The target was a DUF4180 domain-containing protein from the Sinorhizobium/Ensifer group, and the binder was a nanobody of 117 residues. The structures and the verdicts on binding described here are all computed, and no experiment stands behind them. Residues are numbered sequentially along each chain, not by an antibody scheme.

The target sequence was: MEQLIEIANTRILQCADEGTPLRAAGDANDFLGDAWAHTADMLAIPVARLGPDFLDLSTRVAGEVFQKFVNYRMKCAIVGDISVALEGSKALRDFVRETNKGNALWFVRDFDELRIKLAGAA

The starting nanobody was: QVQLQESGGGLVEAGGSLRLSCLGSGLISSFLAVGWFRQAPGKEREFVASITIRGGSTNYADSVKGRFTISRDNAKNTVYLQMSSLKPEDTAVYYCAGKYRGNTQVWGQGTQVTVSS

Here is the predicted structure of the unmutated complex.
Amino acid sequence: MEQLIEIANTRILQCADEGTPLRAAGDANDFLGDAWAHTADMLAIPVARLGPDFLDLSTRVAGEVFQKFVNYRMKCAIVGDISVALEGSKALRDFVRETNKGNALWFVRDFDELRIKLAGAA
Amino acid sequence: QVQLQESGGGLVEAGGSLRLSCLGSGLISSFLAVGWFRQAPGKEREFVASITIRGGSTNYADSVKGRFTISRDNAKNTVYLQMSSLKPEDTAVYYCAGKYRGNTQVWGQGTQVTVSS
Repeated sequence: MEQLIEIANTRILQCADEGTPLRAAGDANDFLGDAWAHTADMLAIPVARLGPDFLDLSTRVAGEVFQKFVNYRMKCAIVGDISVALEGSKALRDFVRETNKGNALWFVRDFDELRIKLAGAA
Repeated sequence: QVQLQESGGGLVEAGGSLRLSCLGSGLISSFLAVGWFRQAPGKEREFVASITIRGGSTNYADSVKGRFTISRDNAKNTVYLQMSSLKPEDTAVYYCAGKYRGNTQVWGQGTQVTVSS
């Protein structure tokens, strides 16, 4: 069940673990529609909702999805453990490091880490 | 920018049905999603239902699930809200809205729905 929560004046739609996987930029439309329905400023998408190619940067899936979120000014946090994918890809490690420096798209291990990043960004 | 115009509001008895229409002045496929919101006197505007235009994915407020159905007809540039099992608590001005890129939303002018007991 999706849940709207608020942390540091940011309204976050916590997406359910189950549901249509985020496989391509077209799938992002439904996440954005859900965020709009809940008046959310940020999507928190669990790793379980990611399609199998999402973390493989050579597929360009993540880049296209994130560009769509940017176009709709929707902030996004990917929530969960991606350590196995990080070990297997320098490109992913570099990407995660760089995007986590910003304020639009983050990879965090859990909601405790998300709370910390939002409090520090406020 | 596509403009939206609601129609189909009116007075209906409790338990009755009503269909609202939201007509776009141009192609509604330019929206990510179209939705219905409502505002009763003295209350904040609340979400009712939405549909993504290309994917057809729907969302409903808990208060209307099972009673209201949102749909779209892209050929007619129209989004519909079929309301059934209406209650006096559904009385409100109903607004159609469309979501664009950025923070931009387009709103219709509203249509009154009144449900008598």

The starting design sat mainly on a helical face of the target, with Trp36 near the centre of the contact. Ala33 of CDR1, Ser50 of CDR2, Ala97, Lys99 and Gln105 of CDR3, and the framework residue Phe37 all lay against this tryptophan, and Gln105 also formed a hydrogen bond with it. On one side, CDR2 met two target acids: Thr52 was hydrogen-bonded to Asp30, with Ser57 resting on the same residue, and Asn59 was hydrogen-bonded to Asp34 while also touching Ala37. On the other side, Arg101 of CDR3 lay over the target's Asn71 and Tyr72, and Gly102 paired with Asn71 backbone to backbone. Leu32 of CDR1 contacted Asn29, Leu32 and Tyr72 of the target, and the framework Phe47 covered Ala37. Mutations were then tried in successive rounds, each on the best design so far, called the reference.

The first round made the mutation Thr52 to Ile in CDR2, where the threonine's hydrogen bond reached the target's Asp30. The variant scored below the reference, which was kept. The model could not place it reliably, so no new contacts can be described. A likely reason is that isoleucine's side chain cannot form hydrogen bonds, leaving the acid without its partner.

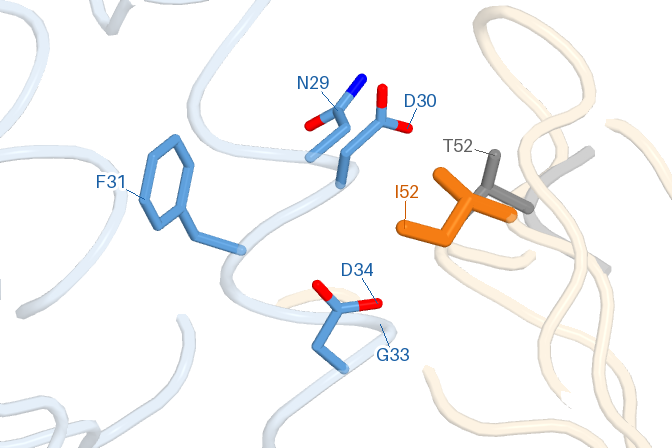
Close-up of Thr52 to Ile, with the old side chain in gray, the new one in orange and target residues including Asn29, Asp30 and Asp34 in blue, the variant laid onto the earlier design's pose. Throughout, dashed lines are the polar contacts of just the one model drawn; some don't hold up in repeat predictions, and the text doesn't count them.

The second round changed Ser50 to Asp, also in CDR2, where the small serine had rested against Trp36. This mutation was predicted to be very harmful, and the reference stood. Again there was no dependable placement to read. Aspartate probably brought an unwelcome negative charge to an aromatic surface that has acids of its own nearby.

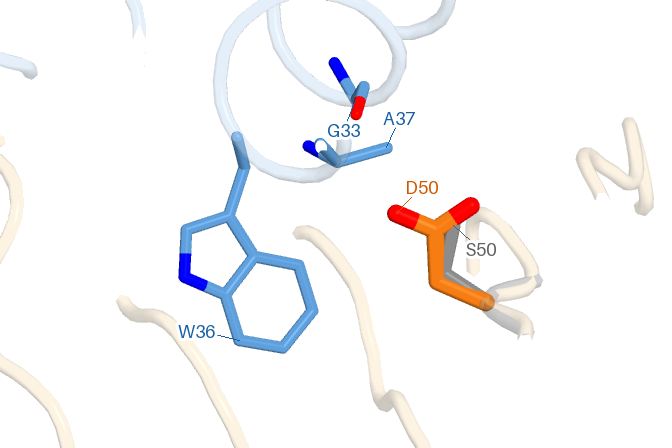
Close-up of Ser50 to Asp beside the target's Gly33, Trp36 and Ala37, the variant laid onto the earlier design's pose.

In the third round, Ser30 to Thr was tried in CDR1, at a position with no lasting contact to the target. It was predicted to be harmless, scoring about level with the reference, and was not carried forward. The threonine found no lasting contact either, which fits a small, conservative change at the margin of the interface.

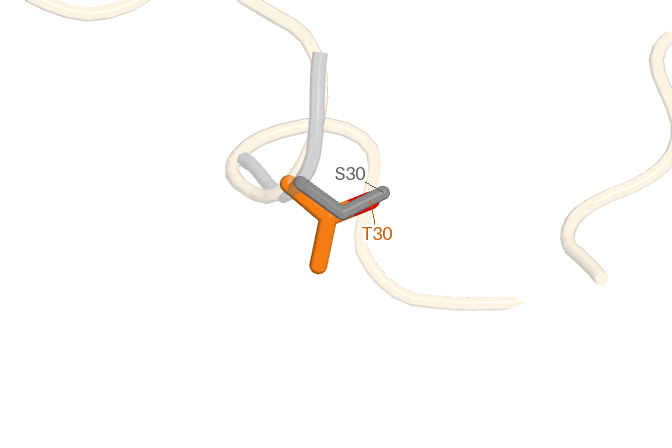
Close-up of Ser30 to Thr, with no target residue close enough to be drawn.

The fourth round replaced Gly98 with Ile in CDR3, where the glycine came only marginally near Trp36. The change was predicted to diminish binding, and the reference was retained. Ile98 made no stable contact of its own. Elsewhere Thr52 now touched Gly33, Arg54 touched Gly26 and Ser57 hydrogen-bonded to Asp34, while Asn59 lost its packing against Asp34. These mixed shifts do not explain the loss by themselves; the added bulk may have disturbed the loop.

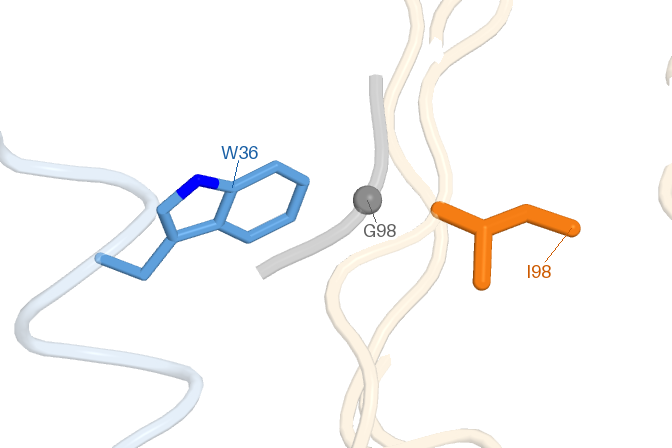
Close-up of Gly98 to Ile near the target's Trp36.

The fifth round combined Ala33 to Val in CDR1 with Thr52 to Arg in CDR2. Ala33 had lain on Trp36, and Thr52 had held its hydrogen bond to Asp30. Together the two mutations were expected to hurt binding badly, so neither was kept. The pose was too uncertain to show what the new side chains did. Both are larger than the ones they replaced, and crowding is a plausible cause, but the round cannot say which mutation did the damage.

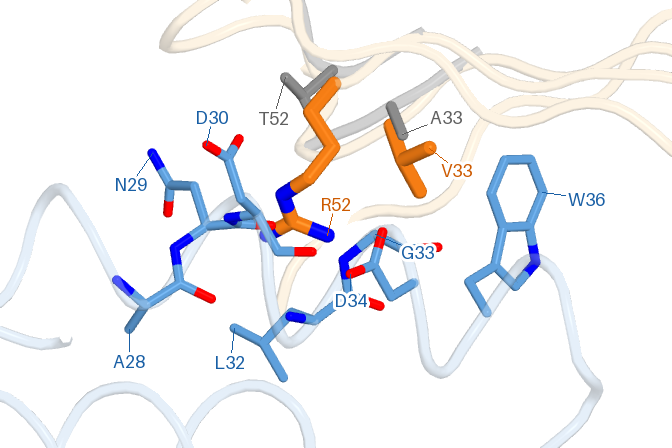
Close-up of Ala33 to Val and Thr52 to Arg, with target residues including Asp30, Gly33 and Trp36, the variant laid onto the earlier design's pose.

The sixth round changed Arg101 to Pro in CDR3, where the arginine lay over Asn71 and Tyr72. The variant was predicted to bind more tightly than the reference and replaced it. Pro101 kept both contacts, and the neighbouring Lys99 now reached Tyr72 as well. Proline's stiffness may have helped by holding the loop in a shape that suits this surface.

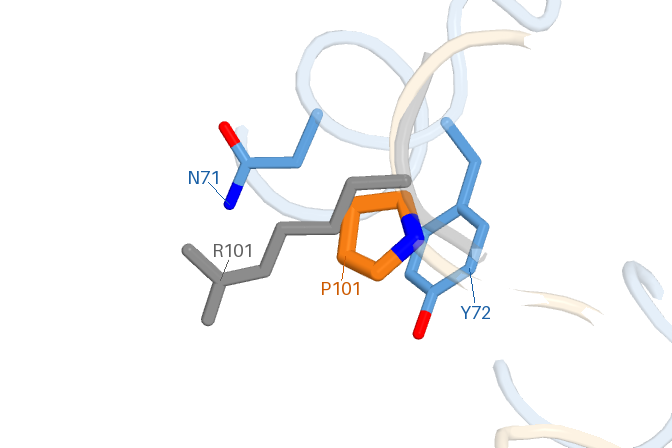
Close-up of Arg101 to Pro against the target's Asn71 and Tyr72.

The seventh round made two CDR2 mutations, Thr52 to Tyr and Asn59 to Tyr. In the new reference these residues still hydrogen-bonded to Asp30 and Asp34 respectively, and Asn59 also touched Ala37. The pair scored far below the reference and was dropped. No trustworthy arrangement emerged from the model. Two bulky, rigid rings were perhaps too much for this part of the interface, though their effects cannot be told apart.

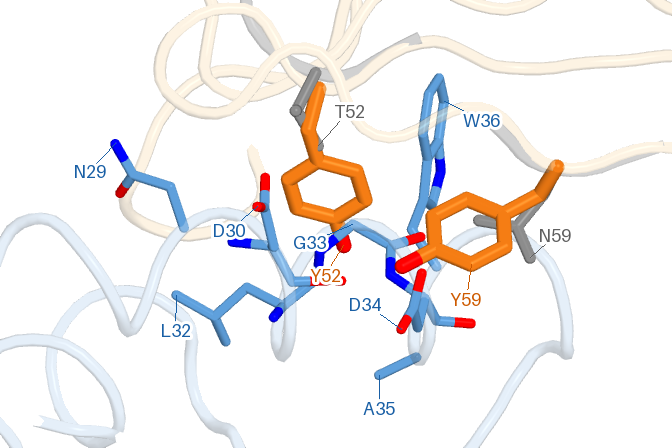
Close-up of Thr52 to Tyr and Asn59 to Tyr, with target residues including Asp30, Asp34 and Trp36, the variant laid onto the earlier design's pose.

In the eighth round, Asn59 alone was changed, this time to Ser. The asparagine's hydrogen bond to Asp34 and its contact with Ala37 were both at stake. The mutation was predicted to weaken binding severely, and Asn59 stayed. The variant's position was too poorly defined to list contacts. Serine is polar but shorter, so it may not have reached the acid.

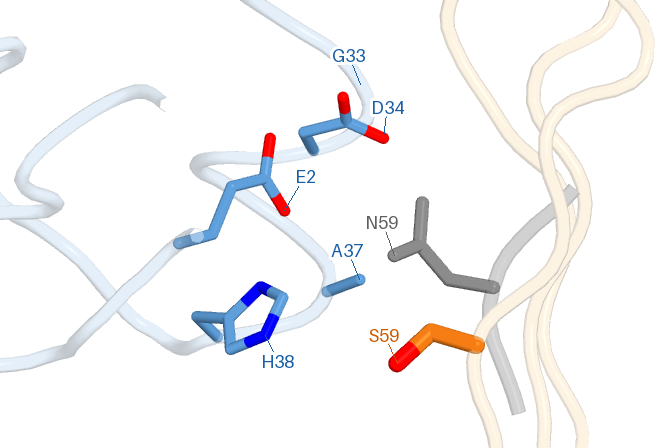
Close-up of Asn59 to Ser, with target residues including Asp34 and Ala37.

The ninth round changed Gly55 to Ser in CDR2, where the glycine came close to Asp30 without engaging it. This was predicted to be helpful, and the serine was carried forward in a new reference. Ser55 formed a hydrogen bond with Asp30, the kind of polar contact that glycine, lacking a side chain, could not offer. That gain is the likely reason.

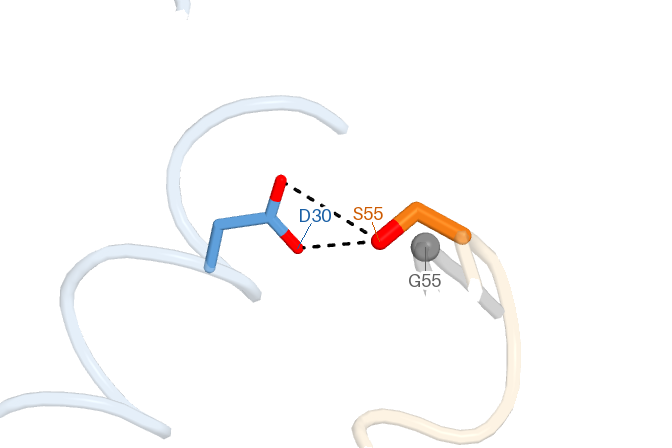
Close-up of Gly55 to Ser beside the target's Asp30.

The tenth round paired Pro101 to Gly with Gln105 to Tyr, both in CDR3. Pro101 now rested on Tyr72, while Gln105 contacted Trp36 and hydrogen-bonded to it. The double variant was predicted to bind much more weakly than the reference, which was left unchanged. Its contacts could not be assigned with any assurance. Glycine gives up proline's bulk and stiffness, and tyrosine is larger than glutamine; either could have contributed.

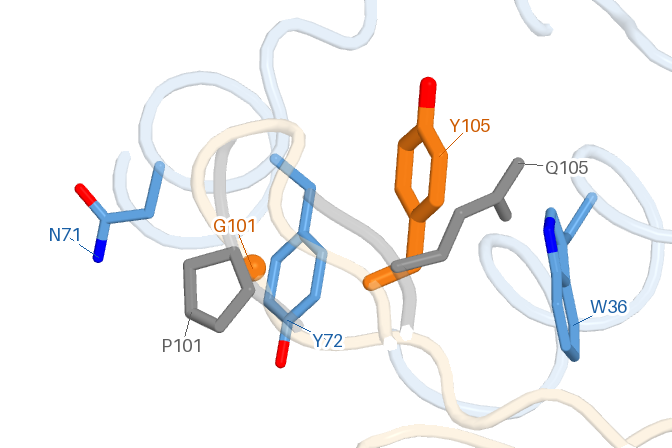
Close-up of Pro101 to Gly and Gln105 to Tyr near the target's Trp36, Asn71 and Tyr72, the variant laid onto the earlier design's pose.

The eleventh round returned to Asn59, changing it to Arg, again with the hydrogen bond to Asp34 and the contact with Ala37 at stake. The result was predicted to be roughly neutral, and the reference kept its asparagine. Arg59 formed a salt bridge with Asp34, and Ser57 gained a hydrogen bond to Asp30 in place of its packing there. Thr52 also touched Asn29, but Ser50 and Gln105 both lost their packing on Trp36. The new charge pairing may simply have been offset by those losses.

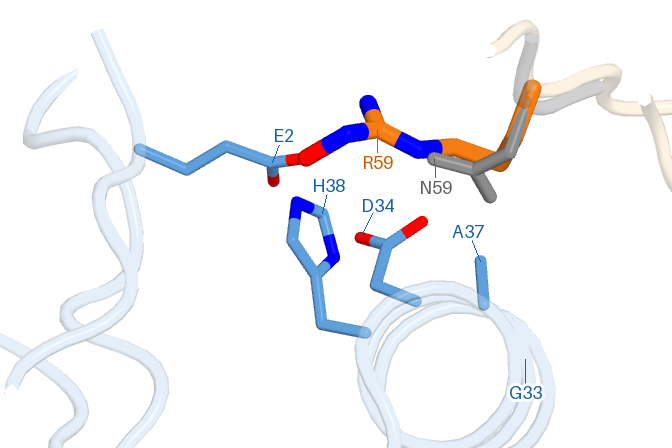
Close-up of Asn59 to Arg, with target residues including Asp34 and Ala37.

The twelfth round joined Ser55 to Arg in CDR2 with Pro101 to Glu in CDR3. Ser55 had been hydrogen-bonded to Asp30, and Pro101 had rested on Tyr72. The combination was expected to hurt greatly, and neither mutation was kept. Arg55 turned to Gly26 and Asp27, forming a salt bridge with the latter, while Glu101 lay on Asn71 and Tyr72. Thr52 lost its hydrogen bond to Asp30, Ser57 its packing there, and Lys99 its contact with Tyr72. The new salt bridge apparently did not make up for the loosened hold on Asp30, but blame cannot be divided between the two changes.

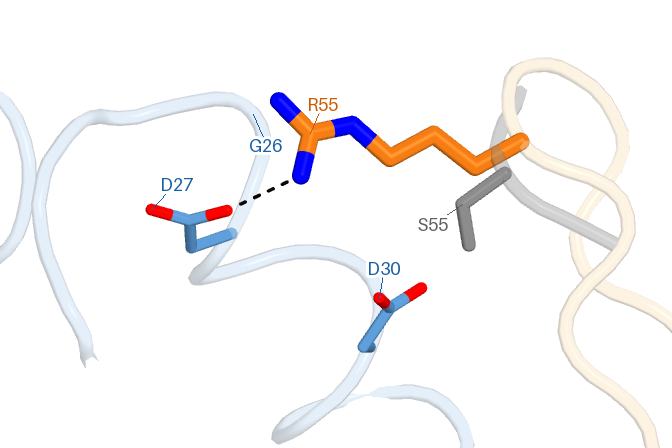
Close-up of Ser55 to Arg near the target's Gly26, Asp27 and Asp30.

The thirteenth round made neighbouring CDR3 mutations, Lys99 to Tyr and Tyr100 to Arg. Lys99 had lain across Trp36 and Tyr72, whereas Tyr100 only grazed Tyr72. The pair was predicted to boost binding, and both mutations entered the reference. Tyr99 covered Trp36 and Tyr72 and added Leu32 of the target; Arg100 still only grazed Tyr72. Gln105 lost its hydrogen bond to Trp36 but remained packed on it. An aromatic ring suits this greasy, aromatic patch, which may account for the gain, although the two mutations were never tested apart.

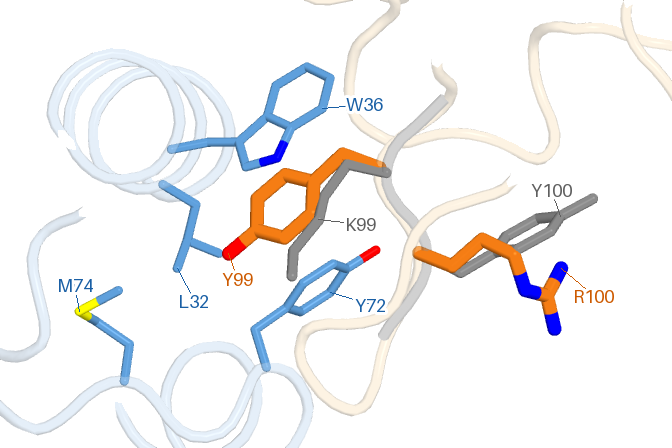
Close-up of Lys99 to Tyr and Tyr100 to Arg, with the target's Leu32, Trp36, Tyr72 and Met74.

The fourteenth round changed Pro101 back to Arg, in a loop that now carried Tyr99 and Arg100. The proline had been resting on Tyr72. This reversal scored far below the reference, so the proline remained. Arg101 made only fleeting contact with Tyr72. Ala33 gained a contact with Gly33, Thr52 packed against Asp30, and Arg54 hydrogen-bonded to the backbone of Gly26, but Ser50 came off Trp36, Ser57 off Asp30 and Asn59 off Ala37. A longer, more flexible side chain probably fitted this spot less well than compact proline.

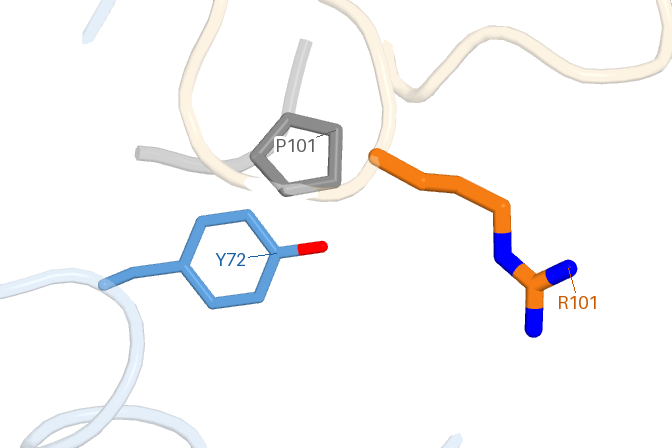
Close-up of Pro101 to Arg near the target's Tyr72, the old binder laid onto the new pose.

In the fifteenth round, Ala33 was changed to Glu in CDR1, where the alanine lay against Trp36. The mutation was predicted to be severely harmful and was rejected. The model settled on no reliable position for it. A larger, negatively charged side chain was likely a poor match for an aromatic residue flanked by Asp30 and Asp34.

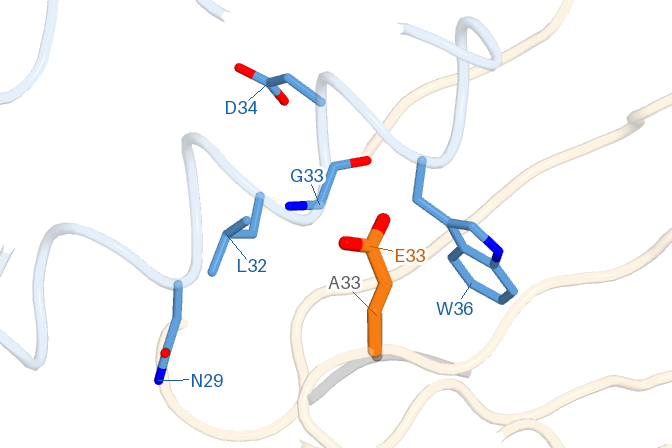
Close-up of Ala33 to Glu, with target residues including Asp34 and Trp36, the variant laid onto the earlier design's pose.

The sixteenth round trimmed Val34 to Ala, also in CDR1, where the valine just brushed Trp36. The variant was expected to bind more weakly than the reference, and the valine was kept. Ala34 brushed the tryptophan in the same way; Gln105 regained its hydrogen bond to Trp36, while Ser57 lost its packing on Asp30. The contacts offer no clear explanation, though the smaller side chain may have left space unfilled.

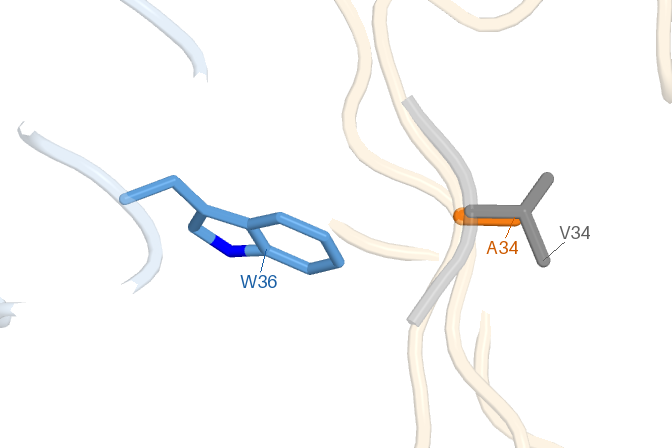
Close-up of Val34 to Ala near the target's Trp36.

The seventeenth round changed Tyr99 to Pro and Arg100 to Ser in CDR3. Tyr99 had spanned Leu32, Trp36 and Tyr72, and Arg100 had only skimmed Tyr72. Together these mutations were predicted to diminish binding drastically, and the reference was unchanged. Pro99 kept only Trp36, and Ser100 still skimmed Tyr72. Ala33 and Thr52 gained contacts with Gly33, and Arg54 hydrogen-bonded to the backbone of Gly26, but Ser50, Ser57 and Asn59 lost their packing on Trp36, Asp30 and Ala37. Loss of the aromatic ring is a reasonable explanation, with the second mutation's share unknown.

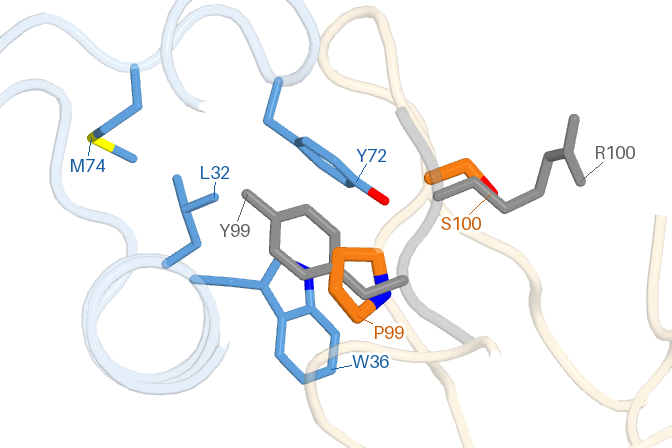
Close-up of Tyr99 to Pro and Arg100 to Ser, with the target's Leu32, Trp36, Tyr72 and Met74.

The best design overall was therefore the reference set in the thirteenth round, carrying Gly55 to Ser, Lys99 to Tyr, Tyr100 to Arg and Arg101 to Pro. It scored far above the starting design, and its interface was modelled with confidence.

The final nanobody was: QVQLQESGGGLVEAGGSLRLSCLGSGLISSFLAVGWFRQAPGKEREFVASITIRSGSTNYADSVKGRFTISRDNAKNTVYLQMSSLKPEDTAVYYCAGYRPGNTQVWGQGTQVTVSS

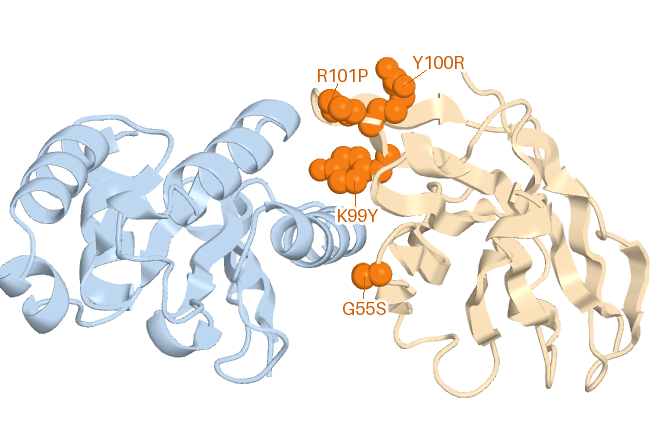
The whole final complex, with the target in pale blue, the binder in pale orange and the side chains that differ from the start as orange spheres.

Taken together, the predictions favor a binder that covers the target's Trp36 closely while offering polar partners to Asp30 and Asp34. Around the tryptophan, positions 33 and 50 should stay small and uncharged: Glu33 and Asp50 each failed alone, while Val33 was tried only beside Arg52. Position 52 favors threonine and its hydrogen bond to Asp30; isoleucine was worse, and arginine and tyrosine failed in pairs. Serine at 55 adds a second hydrogen bond to that acid, whereas arginine there was tested only alongside Glu101.

Position 59 needs a polar side chain long enough to reach Asp34. Asparagine served well and arginine about equally, but serine did not; tyrosine failed only in company with Tyr52. In CDR3, an aromatic residue at 99 appears well suited to Leu32, Trp36 and Tyr72, though every change there came with one at 100. Position 101 favors proline, with the direct swaps between arginine and proline agreeing in both directions; glycine and glutamate there were tested only in pairs.

Gly98 and Val34 are best left alone, although the contacts do not show why, and Gln105 is safer kept, since its one replacement was paired with Gly101. Position 30 looks free to vary conservatively. The things to avoid are negative charge facing Trp36, loss of the polar contacts to Asp30 and Asp34, and the assumption that a new salt bridge must improve binding: Arg59 gained one and was predicted to be no better.